# Reading a nanobody interface, swap by swap

A glutamate projects from a helix of the target, the acyl carrier protein phosphodiesterase of *Roseimaritima multifibrata*, placing a negative charge among leucines and a valine. The starting binder, a nanobody, covers it with its CDR loops. Every structure and binding outcome here comes from computation, and nothing has been measured.

Target sequence: MVERLNYLSHAYLYLDHPYFVAGLAIPDWLSMADRKVRVRSQAAEPWLASEDPRIRQIACGIMRHHEDDRWFHQSRLFVELNLQFALQLRTELPGDDGFRPSFLGHILIELLLDAELIHEDPARVDQYYNCLGHLSPEFVEKTVNAMVPRQTDRLQPLLPRFIAERFLPDYLDNERLWFRLNQIMNRVGLPRLPESLVPWLGEARRSVASARSSLLSSGLPQSKFNP

Starting binder: QVQLQESGGGLVQAGGSLRLSCAASGRTSSIYVMGWFRQAPGKEREFVATVLWSIGITVYADFVKGRFTLSRDNAKNMVYLQMNSLKPEDTAVYYCGALVNLDPSDLGNFRLYWGQGTQVTVSS

The two are predicted to dock like this:
């Protein structure tokens, strides 16, 4: 299963720390670049003691990514909103043809949170991509390869393409969001979403916008993984 | 072992109003989502309005267009649907639905419960 996580939601408070932001994104970058390579907390943790501050920041960001995902997906509000979306999607989509409404609801919450953060302050998305522009893609890949037993040569070329594609702002528009969701559906081998879903995406957007502050801050314990 | 009891349906002329009520009773740990669905003869059950229980956010189907208002009473585990400006197209059986957490230590342990339904008929 390819998981799409909210790049900006992880990073928006830390956009002056490029290697920490890289660490926040690396698990998702790897899921796009090389499905056989994963960096889990256990692999990154020893590198928190590295003498190189860039490596410490990457390791810290990877730890924070997994911590963020754990508390976010286990929060009561996330569970409620995902279940509500899954229930609504069962009535908006044709039959039980394998659309996997819980998975789609999960993805939507994450994409629409990033959309809401951009809507609140459009400079955030420019700052995010400018932040990533300070990275050495070669250094990022070398650092990841030092943490994992199976090497990848696909992360270094992904980074410039991720920046150039610049897909995060597309989440602000319901038709462009529908296009991006269908790229995800195709990648994971799920059916194409009908265009008739587009009006409902507006309703889903309003639900996430209303829940935004509670989803990102309510019940969050203080993290020990900071830049 | 959660039961949902709807009330408030009936016959009303177009343009009129009705207020539906639903009470959740029985053994629950907590409600995640509660609200209303409807089913007209020969059609599939469709979403009308639901509320996220933890923070009270309400979500409405597009066809509602501001005519219906969902409200809740947390203390009584109740939801209400105020239906105004009713149209003949609103004629349906209205079902209360609730997603309920069955185990407070396991957020993924939930079940969907349905009421028996209450008939709403809007004459032209």
């Amino acid at each position: 299963m390819v998981e799409r996580l909210n790049y900006l939601s992880h990073a928006y408070l830390y956009l002056d720390h490029p290697y920490f932001v890289a660490g926040l994104a690396i698990p998702d970058w790897l899921s796009m670049a090389d499905r056989k390579v994963r960096v889990r907390s256990q692999a990154a943790e020893p590198w928190l003691a590295s003498e190189d501050p860039r490596i410490r920041q990457i390791a810290c960001g990877i730890m924070r990514h997994h911590e963020d995902d754990r508390w976010f997906h286990q929060s009561r509000l996330f569970v409620e909103l995902n279940l509500q979306f899954a229930l609504q999607l069962r009535t908006e989509l044709p039959g039980d043809d394998g659309f996997r409404p819980s998975f789609l609801g999960h993805i939507l919450i994450e994409l629409l949170l990033d959309a809401e953060l951009i809507h609140e302050d459009p400079a955030r998305v420019d700052q995010y991509y400018n932040c990533l522009g300070h990275l050495s893609p070669e250094f990022v890949e070398k650092t990841v390869n030092a943490m994992v037993p199976r090497q990848t040569d696909r992360l270094q070329p992904l980074l410039p393409r991720f920046i150039a594609e610049r897909f995060l702002p597309d989440y602000l528009d319901n038709e462009r969001l529908w296009f991006r969701l269908n790229q995800i559906m195709n990648r994971v081998g799920l059916p194409r979403l009908p265009e008739s879903l587009v009006p409902w995406l507006g309703e889903a957007r309003r639900s996430v916008a209303s829940a935004r502050s509670s989803l990102l801050s309510s019940g969050l314990p203080q993290s020990k993984f900071n830049p | 072992q959660v039961q949902l009891q709807e009330s408030g349906g009936g016959l009303v002329q177009a343009g009129g109003s009705l207020r539906l009520s639903c009470a959740a009773s029985g053994r629950t740990s907590s409600i995640y989502v509660m609200g209303w669905f409807r089913q007209a003869p020969g059609k599939e059950r469709e979403f009308v309005a639901t509320v996220l229980w933890s923070i009270g956010i309400t979500v409405y189907a597009d066809f509602v267009k501001g005519r219906f208002t969902l409200s809740r009473d947390n203390a009584k585990n109740m939801v209400y649907l105020q239906m105004n400006s009713l149209k003949p197209e609103d004629t349906a059986v209205y079902y209360c639905g609730a997603l309920v957490n069955l185990d407070p230590s396991d957020l993924g342990n939930f079940r969907l419960y349905w009421g028996q339904g209450t008939q709403v008929t809007v004459s032209s």

Numbering is sequential along each chain and follows no antibody scheme. Each round changes the baseline, the best design so far, and is judged against it.

## Round 1: I31L

In CDR1, binder I31 hydrogen-bonds through its backbone to target R76. Does leucine serve as well?

Prediction: The swap ranks worse and is dropped. The backbone bond survives, so the contacts do not explain the loss.

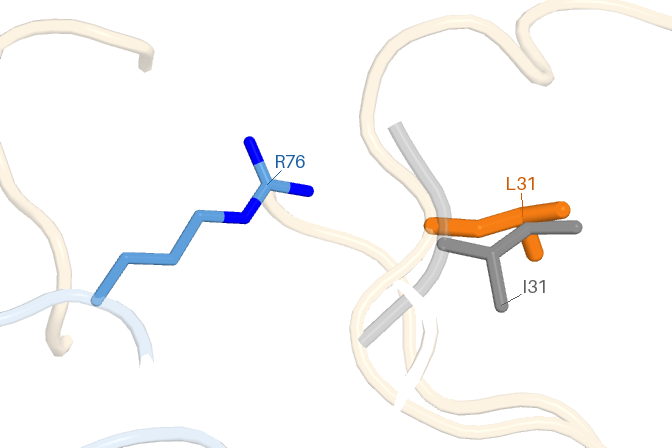
I31L beside target R76, with the old side chain gray, the new one orange and target residues blue. Here and below, any dashes link polar atoms that lie close in one sampled model; the text goes by what most predictions agree on, which may be fewer bonds.

## Round 2: T50G

Binder T50, in CDR2, hydrogen-bonds to target Q84. What happens without its side chain?

Prediction: Glycine ranks far worse, and T50 stays. No reliable pose emerges, perhaps because glycine removes the hydroxyl and loosens the backbone.

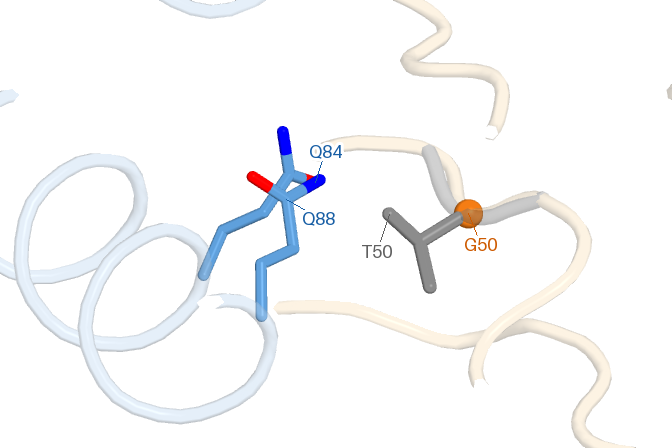
T50G laid onto the baseline pose, near target Q84 and Q88.

## Round 3: I57F

CDR2 residue I57 rests against target S210 and A211. How does an aromatic ring fare here?

Prediction: It is tolerated, ranking about the same, so the baseline keeps I57. The ring meets target R206, S207 and S210, apparently trading one patch for a comparable one.

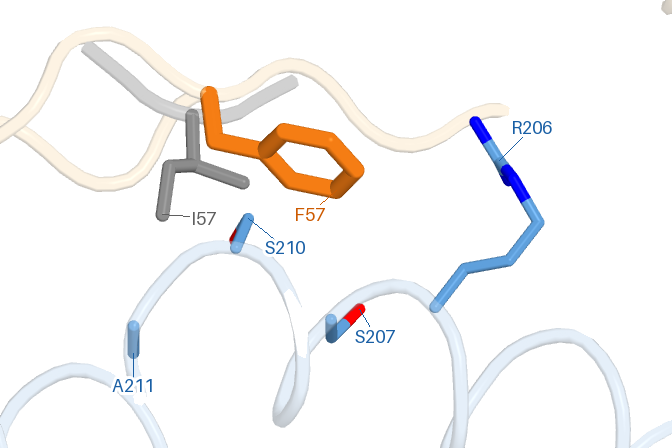
I57F with target R206, S207, S210 and A211.

## Round 4: L107E

In CDR3, binder L107 lies against target Q74 and V79. What does glutamate do in its place?

Prediction: The swap is expected to be severely damaging and is discarded. The binder cannot be placed with confidence, plausibly because a carboxylate makes a poor partner for valine.

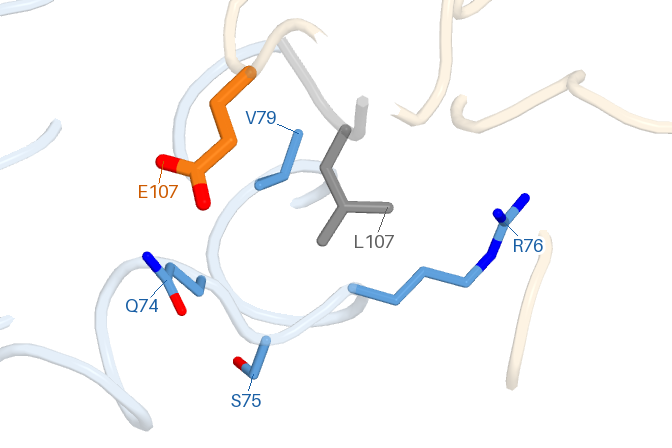
L107E laid onto the baseline pose, near target Q74, S75, R76 and V79.

## Round 5: V33E

CDR1 residue V33 touches target E80 and Q84. Do these polar neighbours suit a glutamate?

Prediction: V33 stays, as the variant ranks far worse and has no dependable pose. Repulsion from target E80 is a likely cause.

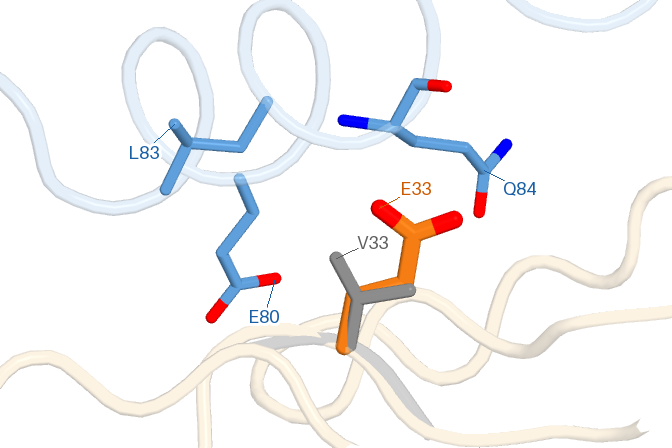
V33E laid onto the baseline pose, near target E80, L83 and Q84.

## Round 6: T50Y

Can tyrosine, which also carries a hydroxyl, take over the bond from binder T50 to target Q84?

Prediction: Tyrosine ranks far worse, gives no trustworthy pose and is rejected. Together with glycine, it suggests that this position needs a side chain, but a small one.

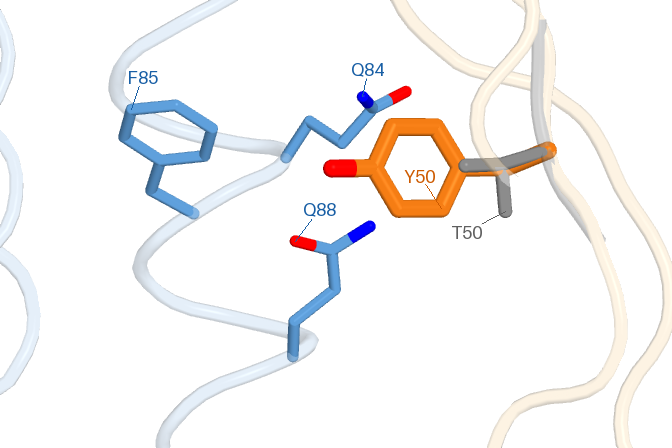
T50Y laid onto the baseline pose, near target Q84, F85 and Q88.

## Round 7: M34V, I55G, I57R and S105A

In CDR2, I55 touches target L77 and A211, and I57 touches target S210 and A211. Binder M34 (CDR1) and S105 (CDR3) make no lasting contact. How do these swaps fare together?

Prediction: The set ranks far worse and is dropped. Its pose is uncertain. Losing the nonpolar isoleucines may contribute, but no single swap can be blamed.

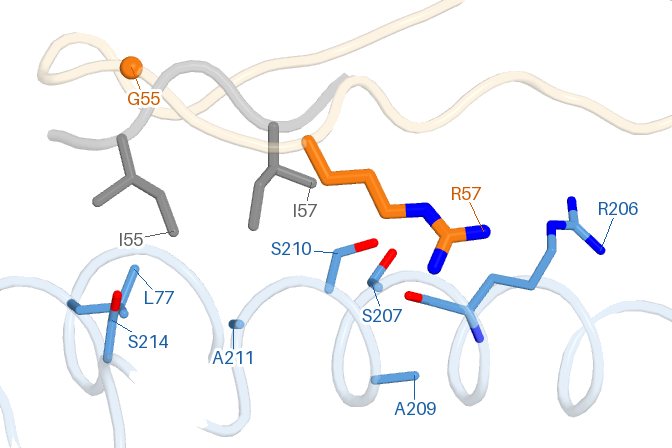
I57R and I55G laid onto the baseline pose, near target residues including L77, R206, S210 and A211.

## Round 8: L52P, I55V, I57D and L112V

CDR2 residue L52 sits against target E80, L81 and Q84, while binder I55 and I57 cover target L77, S210 and A211. In CDR3, L112 grazes target L87. What follows from changing all four?

Prediction: The combination is expected to be highly damaging, and none of it is kept. No convincing pose forms. Proline could distort the loop or aspartate could spoil its packing, but the effects cannot be separated.

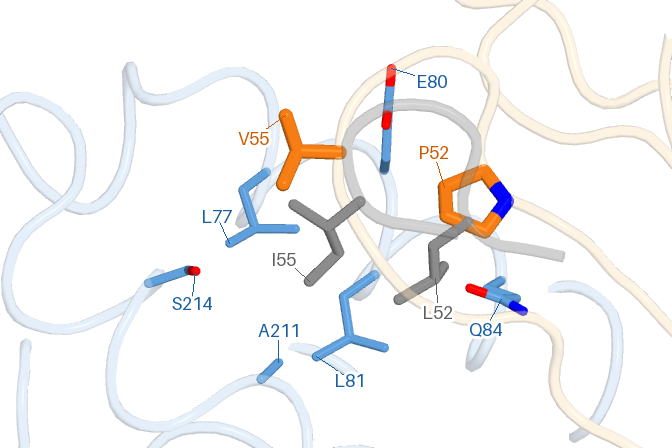
L52P and I55V with target L77, E80, L81, Q84, A211 and S214.

## Round 9: L112I

Binder L112 only brushes target L87. Does moving its branch point matter?

Prediction: The variant ranks far better and becomes the baseline. I112 has no persistent target contact, so the contacts leave this gain unexplained.

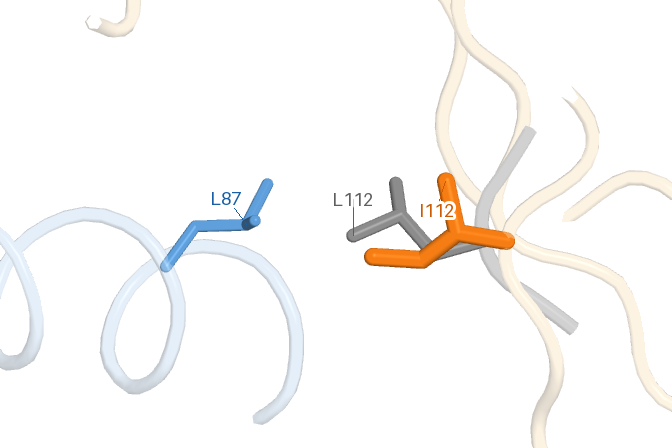
L112I with target L87.

## Round 10: V59L

CDR2 residue V59 leans on target Q84. What does a longer side chain bring?

Prediction: Leucine ranks worse, so V59 remains. L59 keeps target Q84 and reaches target S207. Binder F47 and T50 gain packing against Q84 while binder L52 loses it, suggesting that the extra bulk shifts the fit unfavorably.

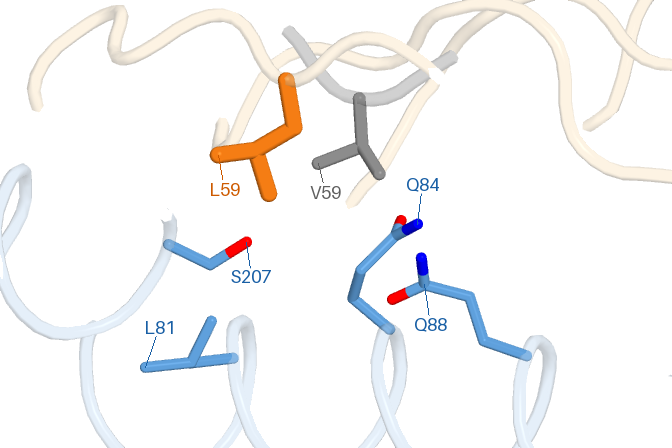
V59L with target L81, Q84, Q88 and S207.

## Round 11: L52I, S54Q, L107V and F110W

Binder L52 lies on the helix around target E80. Nearby, binder S54 touches target R76 and hydrogen-bonds to E80 through backbone and side chain. In CDR3, L107 now skims target V79, and F110 covers target V79 and L83. Are chemically related replacements interchangeable here?

Prediction: Together they rank far worse, and the baseline stands. The pose is unresolved. Glutamine may be too long to replace serine's bond, though any of the swaps could be responsible.

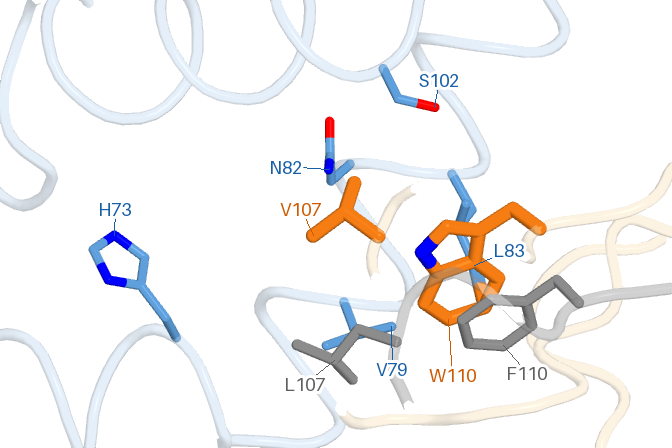
F110W and L107V with target H73, V79, N82, L83 and S102.

## Round 12: G108D

CDR3 residue G108 has no regular partner on the target. What comes of making it aspartate?

Prediction: The swap is expected to be advantageous and joins the baseline. D108 hydrogen-bonds to target S102, probably adding an anchor on a loop beside the helices.

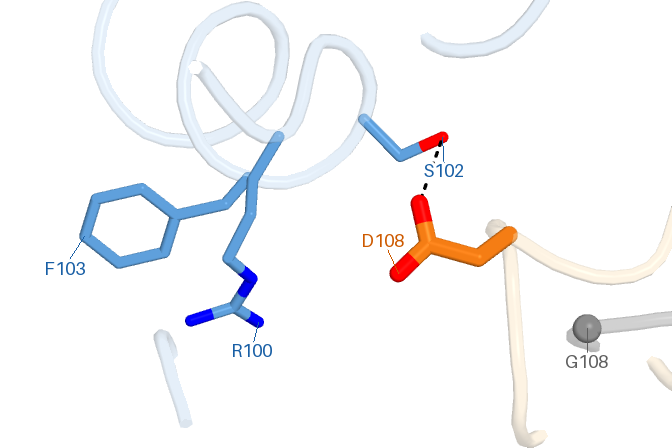
G108D with target R100, S102 and F103, the old binder laid onto the new pose.

## Round 13: Y32F, I55V, N101P and P104R

CDR1 residue Y32 spans target R76, V79, E80 and L83, and binder I55 touches target L77. In CDR3, N101 grazes target V79 and L83, while P104 has no stable contact. How does this set rank?

Prediction: It ranks better, and all four swaps carry forward. F32 and V55 keep their predecessors' partners, P101 settles against target L83, and R104 lightly touches target Q74 and V79. A more nonpolar face may suit this helix, but no swap earns individual credit.

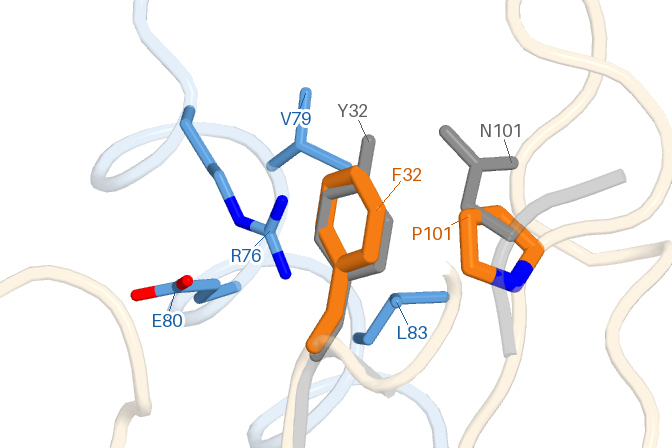
Y32F and N101P with target R76, V79, E80 and L83.

## Round 14: I112L

Binder I112 now just reaches target L87. What happens when the original leucine returns?

Prediction: The reversal is tolerated, with about the same rank, and I112 stays. Leucine also grazes L87. Binder D62 gains packing against target E203, while binder S29 loses a backbone bond to target R76. Isoleucine's earlier advantage seems to depend on the surrounding sequence.

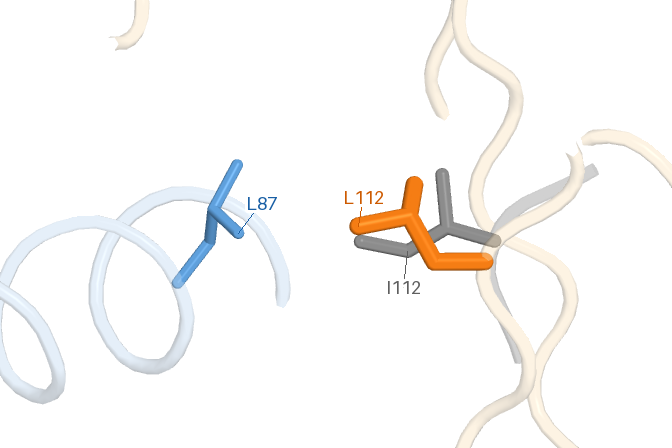
I112L with target L87.

## Round 15: L52I

Binder L52 now nestles among target L77, E80 and L81. How does isoleucine do as a lone swap?

Prediction: It ranks far worse, so L52 is retained. I52 meets target E80, L81 and Q84. Binder V33 gains contact with target Q84, and binder D62 with target E203, but binder W53 loses its backbone bond to target E80. Branching next to the backbone probably disturbs the loop's hold on that glutamate.

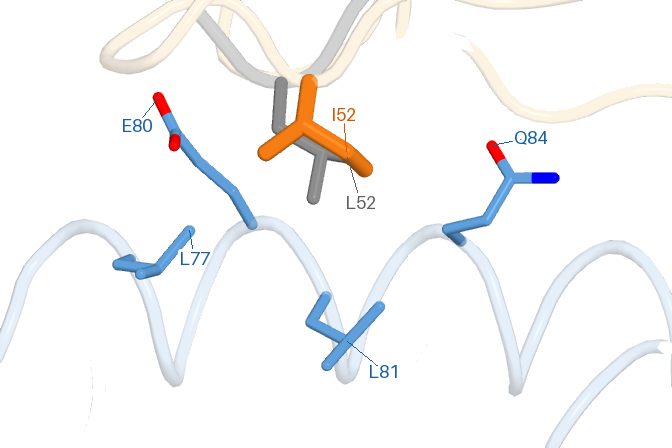
L52I with target L77, E80, L81 and Q84.

## Round 16: L107R

Binder L107 now lies across target V79, N82 and L83. What does a long, positive side chain do here?

Prediction: Arginine ranks worse and is not kept. It touches target F78 and N82, bonds to the backbone of target H73, and bonds through its own backbone to target S102. These apparently fail to repay the lost nonpolar packing, a reading that also fits glutamate's result.

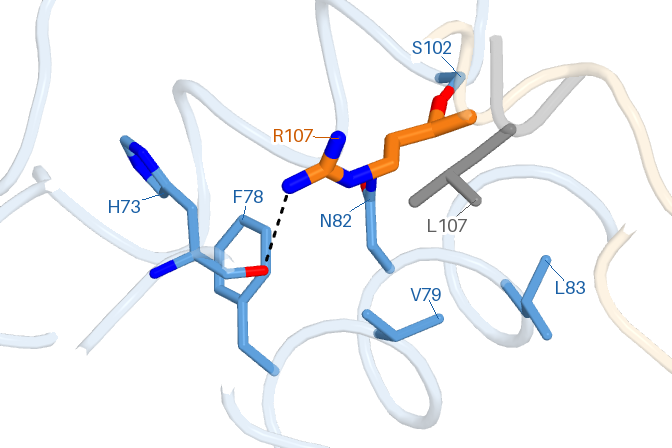
L107R with target H73, F78, V79, N82, L83 and S102.

## What this target wants

The best design comes from round 13. It carries Y32F, I55V, N101P, P104R, G108D and L112I, ranks far better than the start, and has a confidently predicted interface.

Final binder: QVQLQESGGGLVQAGGSLRLSCAASGRTSSIFVMGWFRQAPGKEREFVATVLWSVGITVYADFVKGRFTLSRDNAKNMVYLQMNSLKPEDTAVYYCGALVPLDRSDLDNFRIYWGQGTQVTVSS

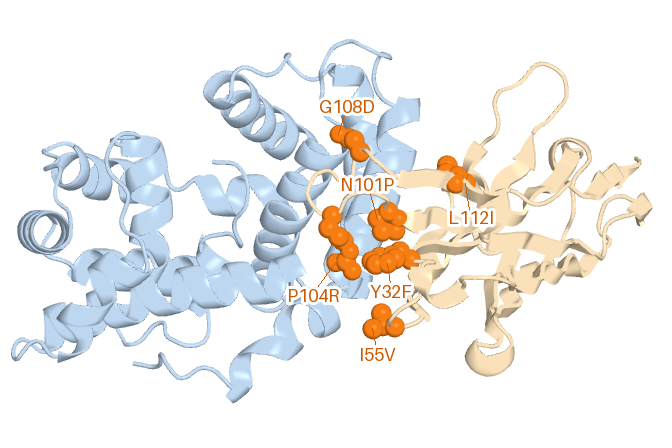
The final complex, with the target pale blue, the binder pale orange and side chains that differ from the start as orange spheres.

The predictions favor hydrogen bonds set within nonpolar packing. Target E80 takes bonds from the binder's W53 backbone and S54, with leucine at binder position 52 alongside. Target Q84 pairs with the binder's small, polar T50, target R76 with the CDR1 backbone, and target S102 with binder D108.

Around these bonds, the models favor hydrophobic side chains. Binder F32, L99, P101, L107 and F110 cover the strip formed by target V79, L83 and L87, while binder V55 and I57 cover target L77. Binder position 57 also accepts phenylalanine, and position 112 ranks at least as well with isoleucine as with leucine.

The predictions disfavor a negative charge at binder position 33, either charge at 107, glycine or a bulky ring at 50, and extra length at 59. Even exchanging leucine and isoleucine is predicted to be damaging at 31, and severely so at 52.